# Nanobody variants against a DUF1566 domain-containing protein

The target is a DUF1566 domain-containing protein from Myxococcota: MKRLLPRLVLGALAIAMPAAAAAPRDPPQYKFFDKDDPTIKDNFTLLEWDRRALITDATWAVADTSCSFLFGNTGRLPTIKELLTILDEDPHEKFEFGKIVFKMIDQDAFDGAQGTPVDLPYWTSTPAPDGKLWTLDFSTGAMVPKLATEKGNARCVR

The starting nanobody, numbered sequentially along its chain, is: QVQLVESGGGLAKPGGSLRLSCVATGTIDGISPMGWYRQAPGKDRELVAEIARRNKTTYADSVKGRFTISRDDAKNAVYLQMSDLKSEDTAVYYCNIYVIQKGGSFLIIDQYWGQGTRVTVSS

All structures and effects on binding described here are computed, and none has been tested by experiment.

## Gly30 to Tyr and Tyr98 to Met

In the binder, Gly30 of CDR1 grazes target Phe69, and Tyr98 of CDR3 rests against target Val62. With both swapped, predicted binding is greatly reduced, and the starting design remains the incumbent. The variant has no reliable modeled pose. Losing either glycine's backbone freedom or the aromatic ring beside Val62 could be responsible.

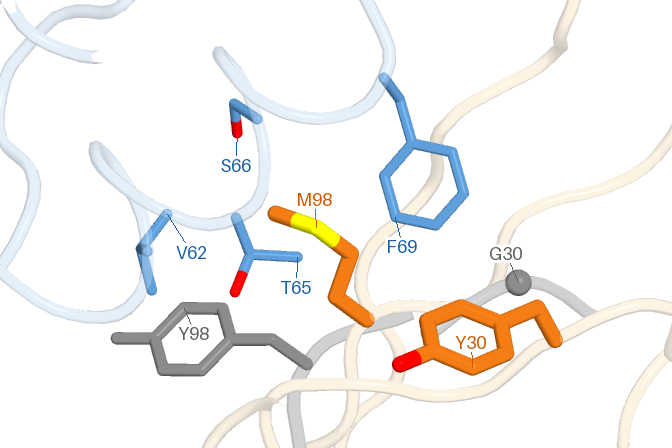
Tyr98 to Met and Gly30 to Tyr near target Val62 and Phe69, with old side chains in gray, new ones in orange and target residues in blue. Here and below, any dashes link polar atoms that lie close in one sampled model; the text goes by what most predictions agree on, which may be fewer bonds.

## Pro33 to Arg, Glu50 to Arg, Tyr98 to Lys and Phe106 to Leu

Binder Pro33 in CDR1 lies against target Val62 and Thr65, while Glu50 in CDR2 hydrogen-bonds to target Thr59 and touches Ala61. In CDR3, Tyr98 covers target Val62, and Phe106 skims target Arg52 and Ala53.

This variant comes out far behind in the prediction and is dropped. It cannot be placed on the target with confidence. Three long, positively charged side chains probably suit this patch of small, uncharged residues poorly.

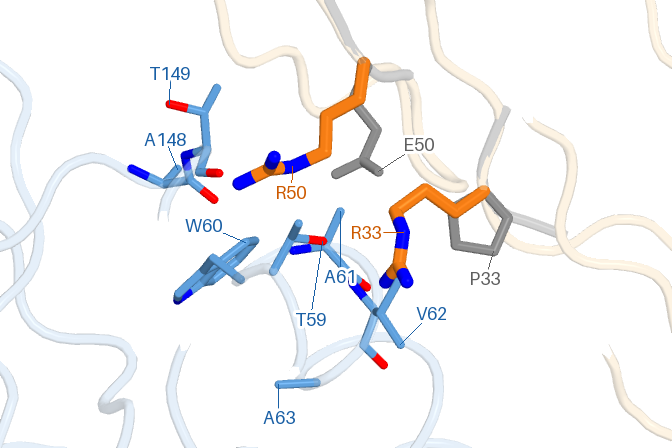
Pro33 to Arg and Glu50 to Arg, laid onto the incumbent's pose near target Thr59, Ala61 and Val62.

## Ile31 to Glu and Lys102 to Leu

Ile31 in CDR1 contacts target Thr65 and Phe69. Lys102 in CDR3 leans on the same phenylalanine and hydrogen-bonds to its backbone. Together the swaps are predicted to stabilize the complex, and the variant becomes the incumbent.

Glu31 only brushes target Thr65, and Leu102 has little contact with target Phe69 and Leu70, although binder Pro33 now also reaches target Ala61. Both swapped positions lose contact, so the modeled interface does not readily explain the gain.

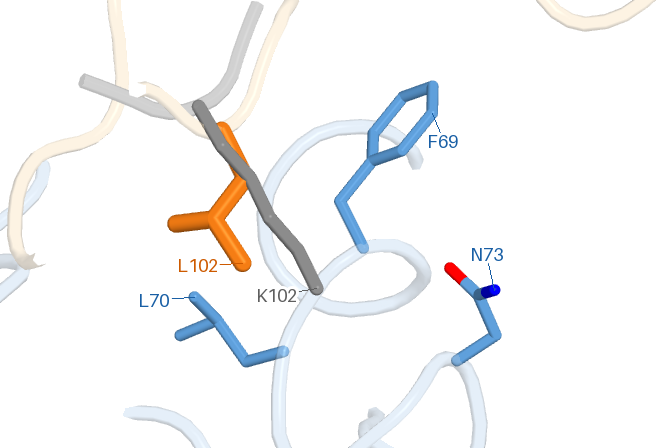
Lys102 to Leu beside target Phe69, Leu70 and Asn73.

## Pro33 to Ile, Glu50 to Trp, Leu102 to Ile and Leu107 to Trp

Binder Pro33 sits on target Ala61, Val62 and Thr65, and Glu50 bonds to target Thr59. In CDR3, Leu102 grazes target Phe69 and Leu70, while Leu107 nestles among target Ala53, Ile55, Ser66 and Leu70.

The variant is predicted to bind far worse and is set aside. No dependable pose emerges. Two bulky tryptophans at positions already in contact may crowd the interface, though no single swap can be blamed.

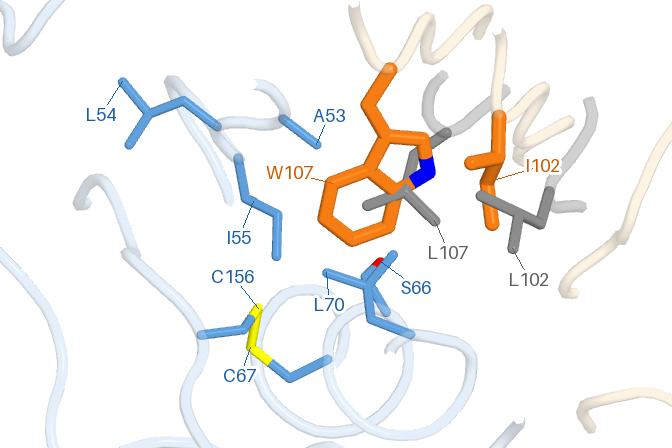
Leu107 to Trp and Leu102 to Ile near target Ala53, Ile55, Ser66 and Leu70.

## Glu50 to Trp and Arg53 to Ser

Both CDR2 residues make polar contacts: Glu50 has its hydrogen bond to target Thr59, and Arg53 forms a salt bridge with target Asp64 while lying along Thr65 and Ser68. The pair of swaps is predicted to destabilize the complex severely, so the incumbent stays. The binder's placement is uncertain. Tryptophan cannot accept a hydrogen bond as glutamate does, and serine is short and uncharged, so both links are probably lost.

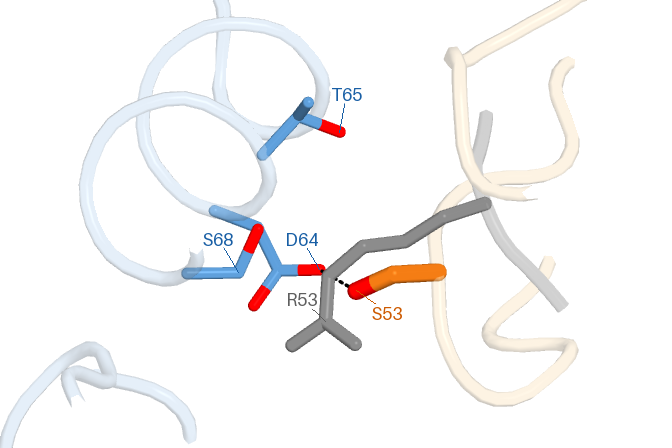
Arg53 to Ser beside target Asp64, Thr65 and Ser68.

## Thr58 to Ser

Thr58 in CDR2 rests on Ala148 in a target loop, and serine keeps its hydroxyl while dropping its methyl group. Predicted binding is improved, and Ser58 is carried forward.

The serine lightly touches target Ala148 and Thr149, and binder Glu31 gains a backbone hydrogen bond to target Thr65. This swap alone accounts for the gain, perhaps because a smaller side chain lets the binder settle better against the target helix.

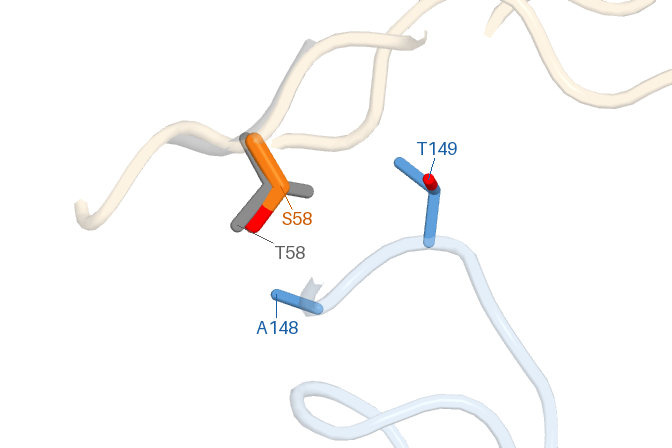
Thr58 to Ser beside target Ala148 and Thr149.

## Glu31 to Tyr, Pro33 to Val, Gln101 to Trp and Phe106 to Arg

In CDR1, Glu31 has its backbone bond to target Thr65, and Pro33 covers target Ala61, Val62 and Thr65. Gln101 and Phe106 of CDR3 make no consistent contact. The variant comes out ahead in the prediction, and all four swaps enter the incumbent.

Tyr31 spreads across target Thr65, Ser68 and Phe69 and hydrogen-bonds to Asn73. Val33 keeps proline's partners, Trp101 skims target Phe69, and Arg106 finds no steady partner. Elsewhere, binder Lys56 takes over the salt bridge to target Asp64 from Arg53 and leaves target Trp60. Binder Leu102 settles onto target Phe69, and binder Ala52 loses target Ala61. Tyrosine's broad ring and polar tip are a plausible source of the gain, but that swap is not tested alone.

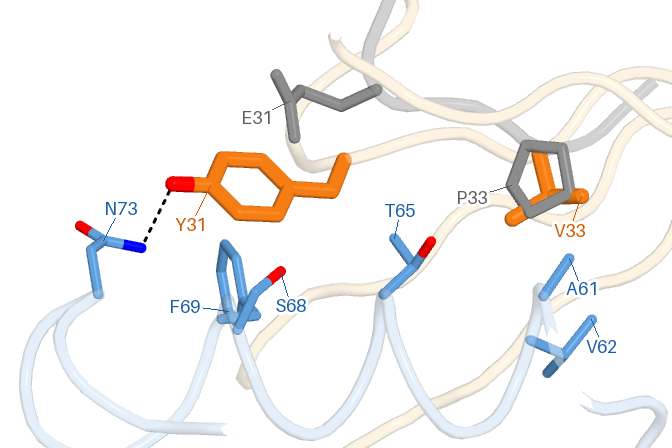
Pro33 to Val and Glu31 to Tyr along target Ala61, Val62, Thr65, Ser68, Phe69 and Asn73.

## Tyr59 to Asp and Ile100 to Val

Tyr59 in CDR2 just reaches target Thr149, and Ile100 in CDR3 presses on target Thr65, Ser66 and Phe69. Predicted binding is essentially unchanged, and neither swap is kept. Asp59 remains marginal, while the shorter Val100 gives up target Thr65 but holds Ser66 and Phe69, which appears to be enough.

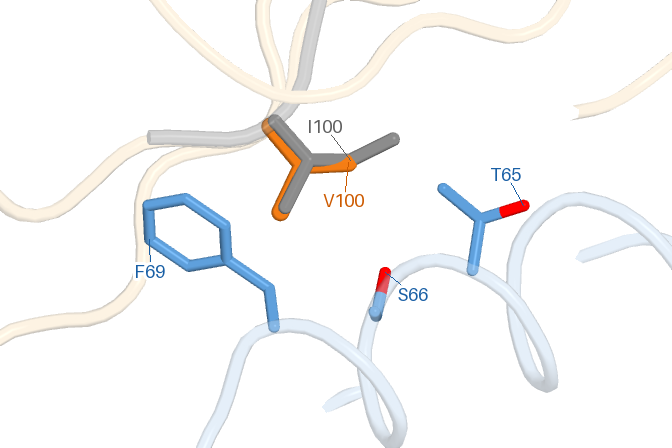
Ile100 to Val beside target Thr65, Ser66 and Phe69.

## Arg53 to Lys and Tyr98 to Gln

Binder Arg53 now only brushes target Ser68, and Tyr98 still lies against target Val62. The variant is predicted to bind worse, leaving the incumbent in place.

Lys53 has no stable contact, Gln98 hardly reaches target Val62, and binder Ile109 loses that valine too. A polar amide is probably a poorer cover for this hydrophobic side chain than an aromatic ring, although the lysine may also contribute.

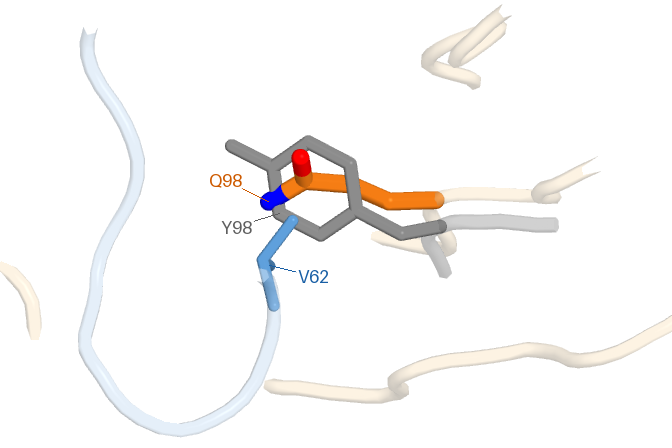
Tyr98 to Gln beside target Val62.

## Gly30 to Lys and Tyr31 to Arg

In CDR1, Gly30 grazes target Phe69, while Tyr31 spans target Thr65, Ser68 and Phe69 and bonds to Asn73. The variant comes out about level in the prediction and is not adopted.

Lys30 has no steady partner. Arg31 keeps target Phe69 and Asn73 and hydrogen-bonds to both the backbone and side chain of Ser68. Binder Lys56 trades its salt bridge for contact with target Trp60, and Leu107 shifts from target Leu70 to Ser66. The new bonds may roughly offset the losses.

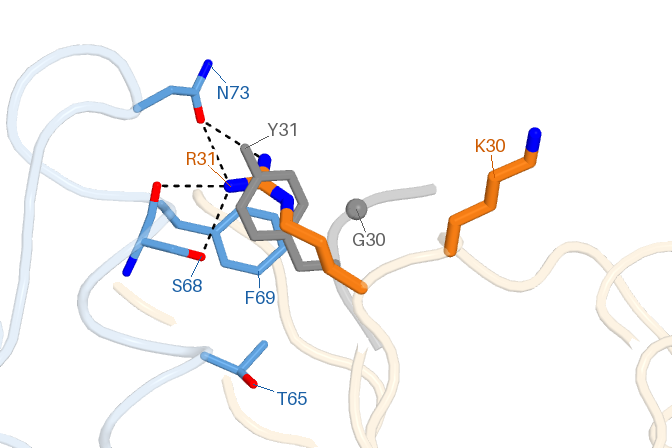
Tyr31 to Arg and Gly30 to Lys near target Thr65, Ser68, Phe69 and Asn73.

## Tyr59 to Lys and Leu102 to Asn

Binder Tyr59 skims target Thr149, and Leu102 leans on target Phe69. These swaps leave predicted binding about the same, so the incumbent stands. Lys59 is as peripheral as the tyrosine, and Asn102 still meets Phe69, suggesting that this contact does not require a hydrophobic side chain. Binder Leu107 gains target Phe69 and loses Ala53.

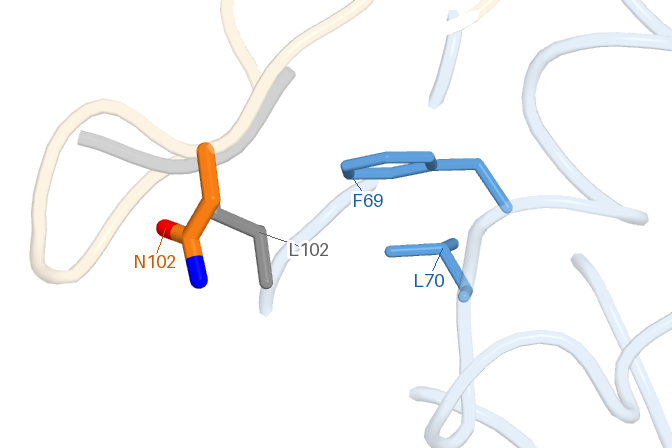
Leu102 to Asn beside target Phe69 and Leu70.

## Glu50 to Thr

Glu50 in CDR2 hydrogen-bonds to target Thr59 and fits against both it and Ala61. With threonine here, predicted binding is reduced, and the glutamate is retained. Thr50 makes only faint contact with target Ala61. Although it can form hydrogen bonds, it is probably too short to reach Thr59 as the carboxylate does.

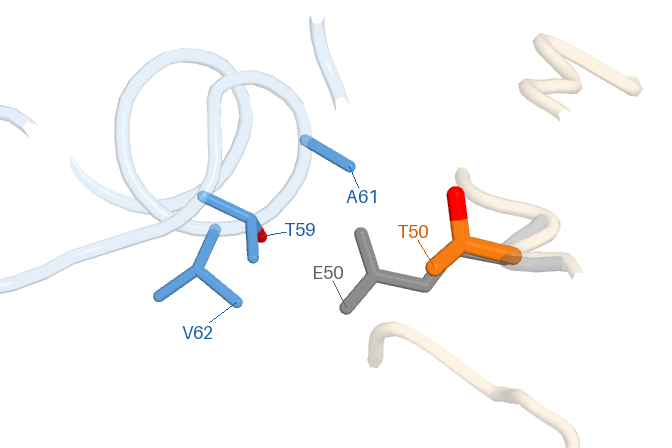
Glu50 to Thr near target Thr59, Ala61 and Val62.

## Tyr59 to Arg

This swap puts a positive charge where binder Tyr59 lightly touches target Thr149. It is predicted neither to stabilize nor to destabilize the complex appreciably, and is not kept. Arg59 makes the same slight contact. Together with the aspartate and lysine variants, this suggests that the position is too peripheral for charge to matter.

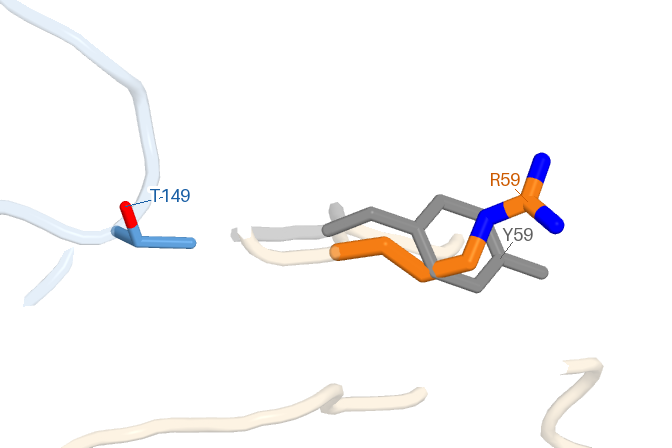
Tyr59 to Arg beside target Thr149.

## Ser105 to Arg

Ser105 in CDR3 makes glancing contact with Arg52 in a target loop. The variant is predicted to bind about as well as the incumbent, which stays. Arg105 also just brushes Arg52. Like charges could repel, but these flexible side chains presumably have room to avoid each other.

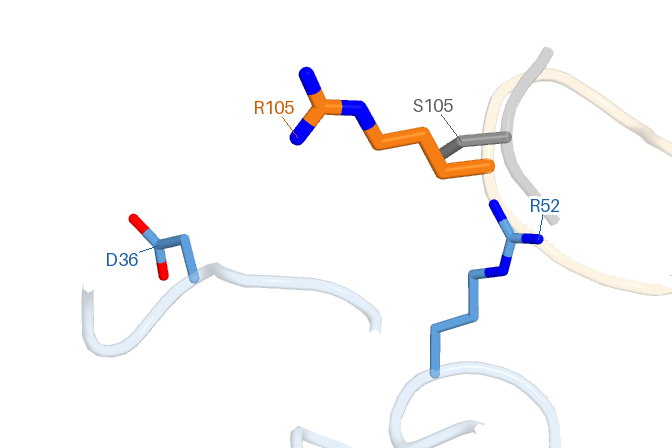
Ser105 to Arg near target Asp36 and Arg52.

## Tyr98 to Leu, Ile100 to Ser, Trp101 to Met and Leu107 to Ile

All four positions lie in CDR3. Tyr98 covers target Val62, Ile100 meets target Thr65, Ser66 and Phe69, Trp101 grazes that phenylalanine, and Leu107 sits among target Ala53, Ile55 and Leu70. The variant falls far behind in the prediction and is discarded.

Leu98 still contacts target Val62, and Met101 remains marginal. Ser100 loses target Thr65 but hydrogen-bonds to Ser66, while Ile107 adds target Ser66 and Phe69. In CDR1, Tyr31 comes away from target Thr65 and Ser68. Poorer coverage around Thr65 may outweigh the additions, but the contacts only partly explain so large a loss.

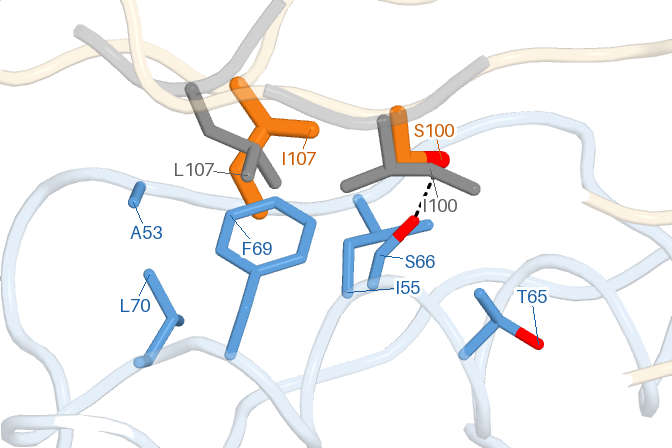
Leu107 to Ile and Ile100 to Ser among target Ala53, Ile55, Thr65, Ser66, Phe69 and Leu70.

## Glu50 to Ile and Trp101 to Ile

Binder Glu50 bonds to target Thr59 and touches Ala61, whereas Trp101 has only slight contact with target Phe69. Predicted binding is sharply reduced, and the incumbent holds. There is no trustworthy pose to inspect. Isoleucine's side chain cannot hydrogen-bond, and the earlier threonine result makes losing Glu50 the likelier cause.

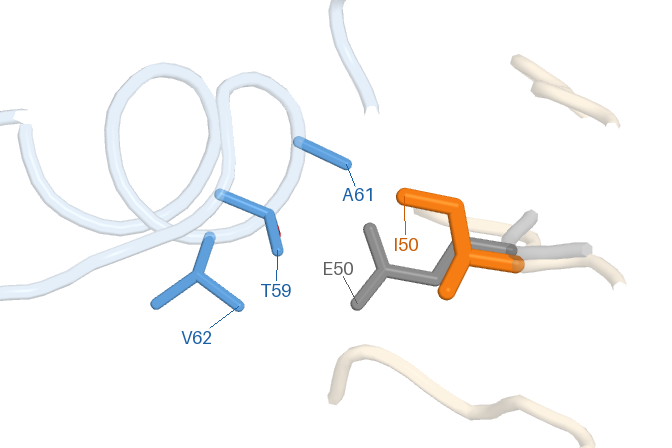
Glu50 to Ile near target Thr59, Ala61 and Val62.

## The final design and what the predictions favor

The best design overall carries Ile31 to Tyr, Pro33 to Val, Thr58 to Ser, Gln101 to Trp, Lys102 to Leu and Phe106 to Arg. It is predicted to bind far better than the starting nanobody, with a confidently modeled interface.

Its sequence is: QVQLVESGGGLAKPGGSLRLSCVATGTIDGYSVMGWYRQAPGKDRELVAEIARRNKTSYADSVKGRFTISRDDAKNAVYLQMSDLKSEDTAVYYCNIYVIWLGGSRLIIDQYWGQGTRVTVSS

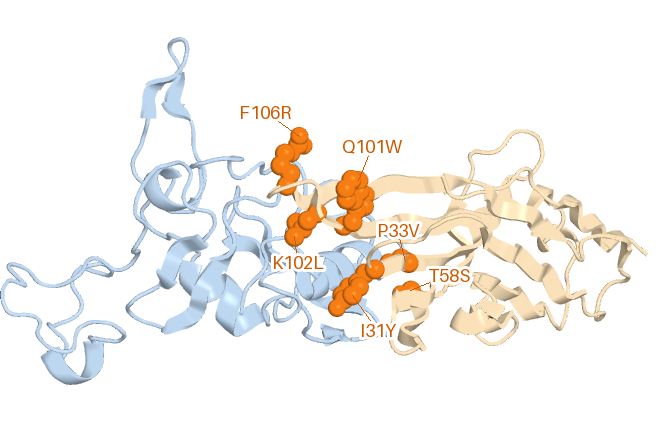
The final complex, with the target in pale blue, the binder in pale orange and side chains that differ from the start as orange spheres.

The predictions favor a binder that covers the target helix from Ala61 to Phe69 with mostly nonpolar side chains. That means a compact residue at binder position 33, Tyr98 and Ile109 over target Val62, and isoleucine or valine at binder position 100. Binder Leu107 extends this coverage to target Ala53, Ile55 and Leu70. Position 31 suits tyrosine or arginine, both long enough to contact target Phe69 and hydrogen-bond to Asn73.

In CDR2, the predictions favor Glu50 reaching target Thr59, and serine over threonine at position 58. Binder Lys56 pairs with target Asp64, though that bridge appears replaceable, and framework Leu47 and Asp61 rest on target Thr149 and Leu147, respectively.

The main thing to avoid is replacing Glu50 or Tyr98, since every variant that does so is predicted to bind worse, although only Glu50 is swapped alone. Clustered positive charges or added tryptophans at occupied contact sites also look unfavorable, while new charges at peripheral binder positions 59 and 105 offer no predicted benefit.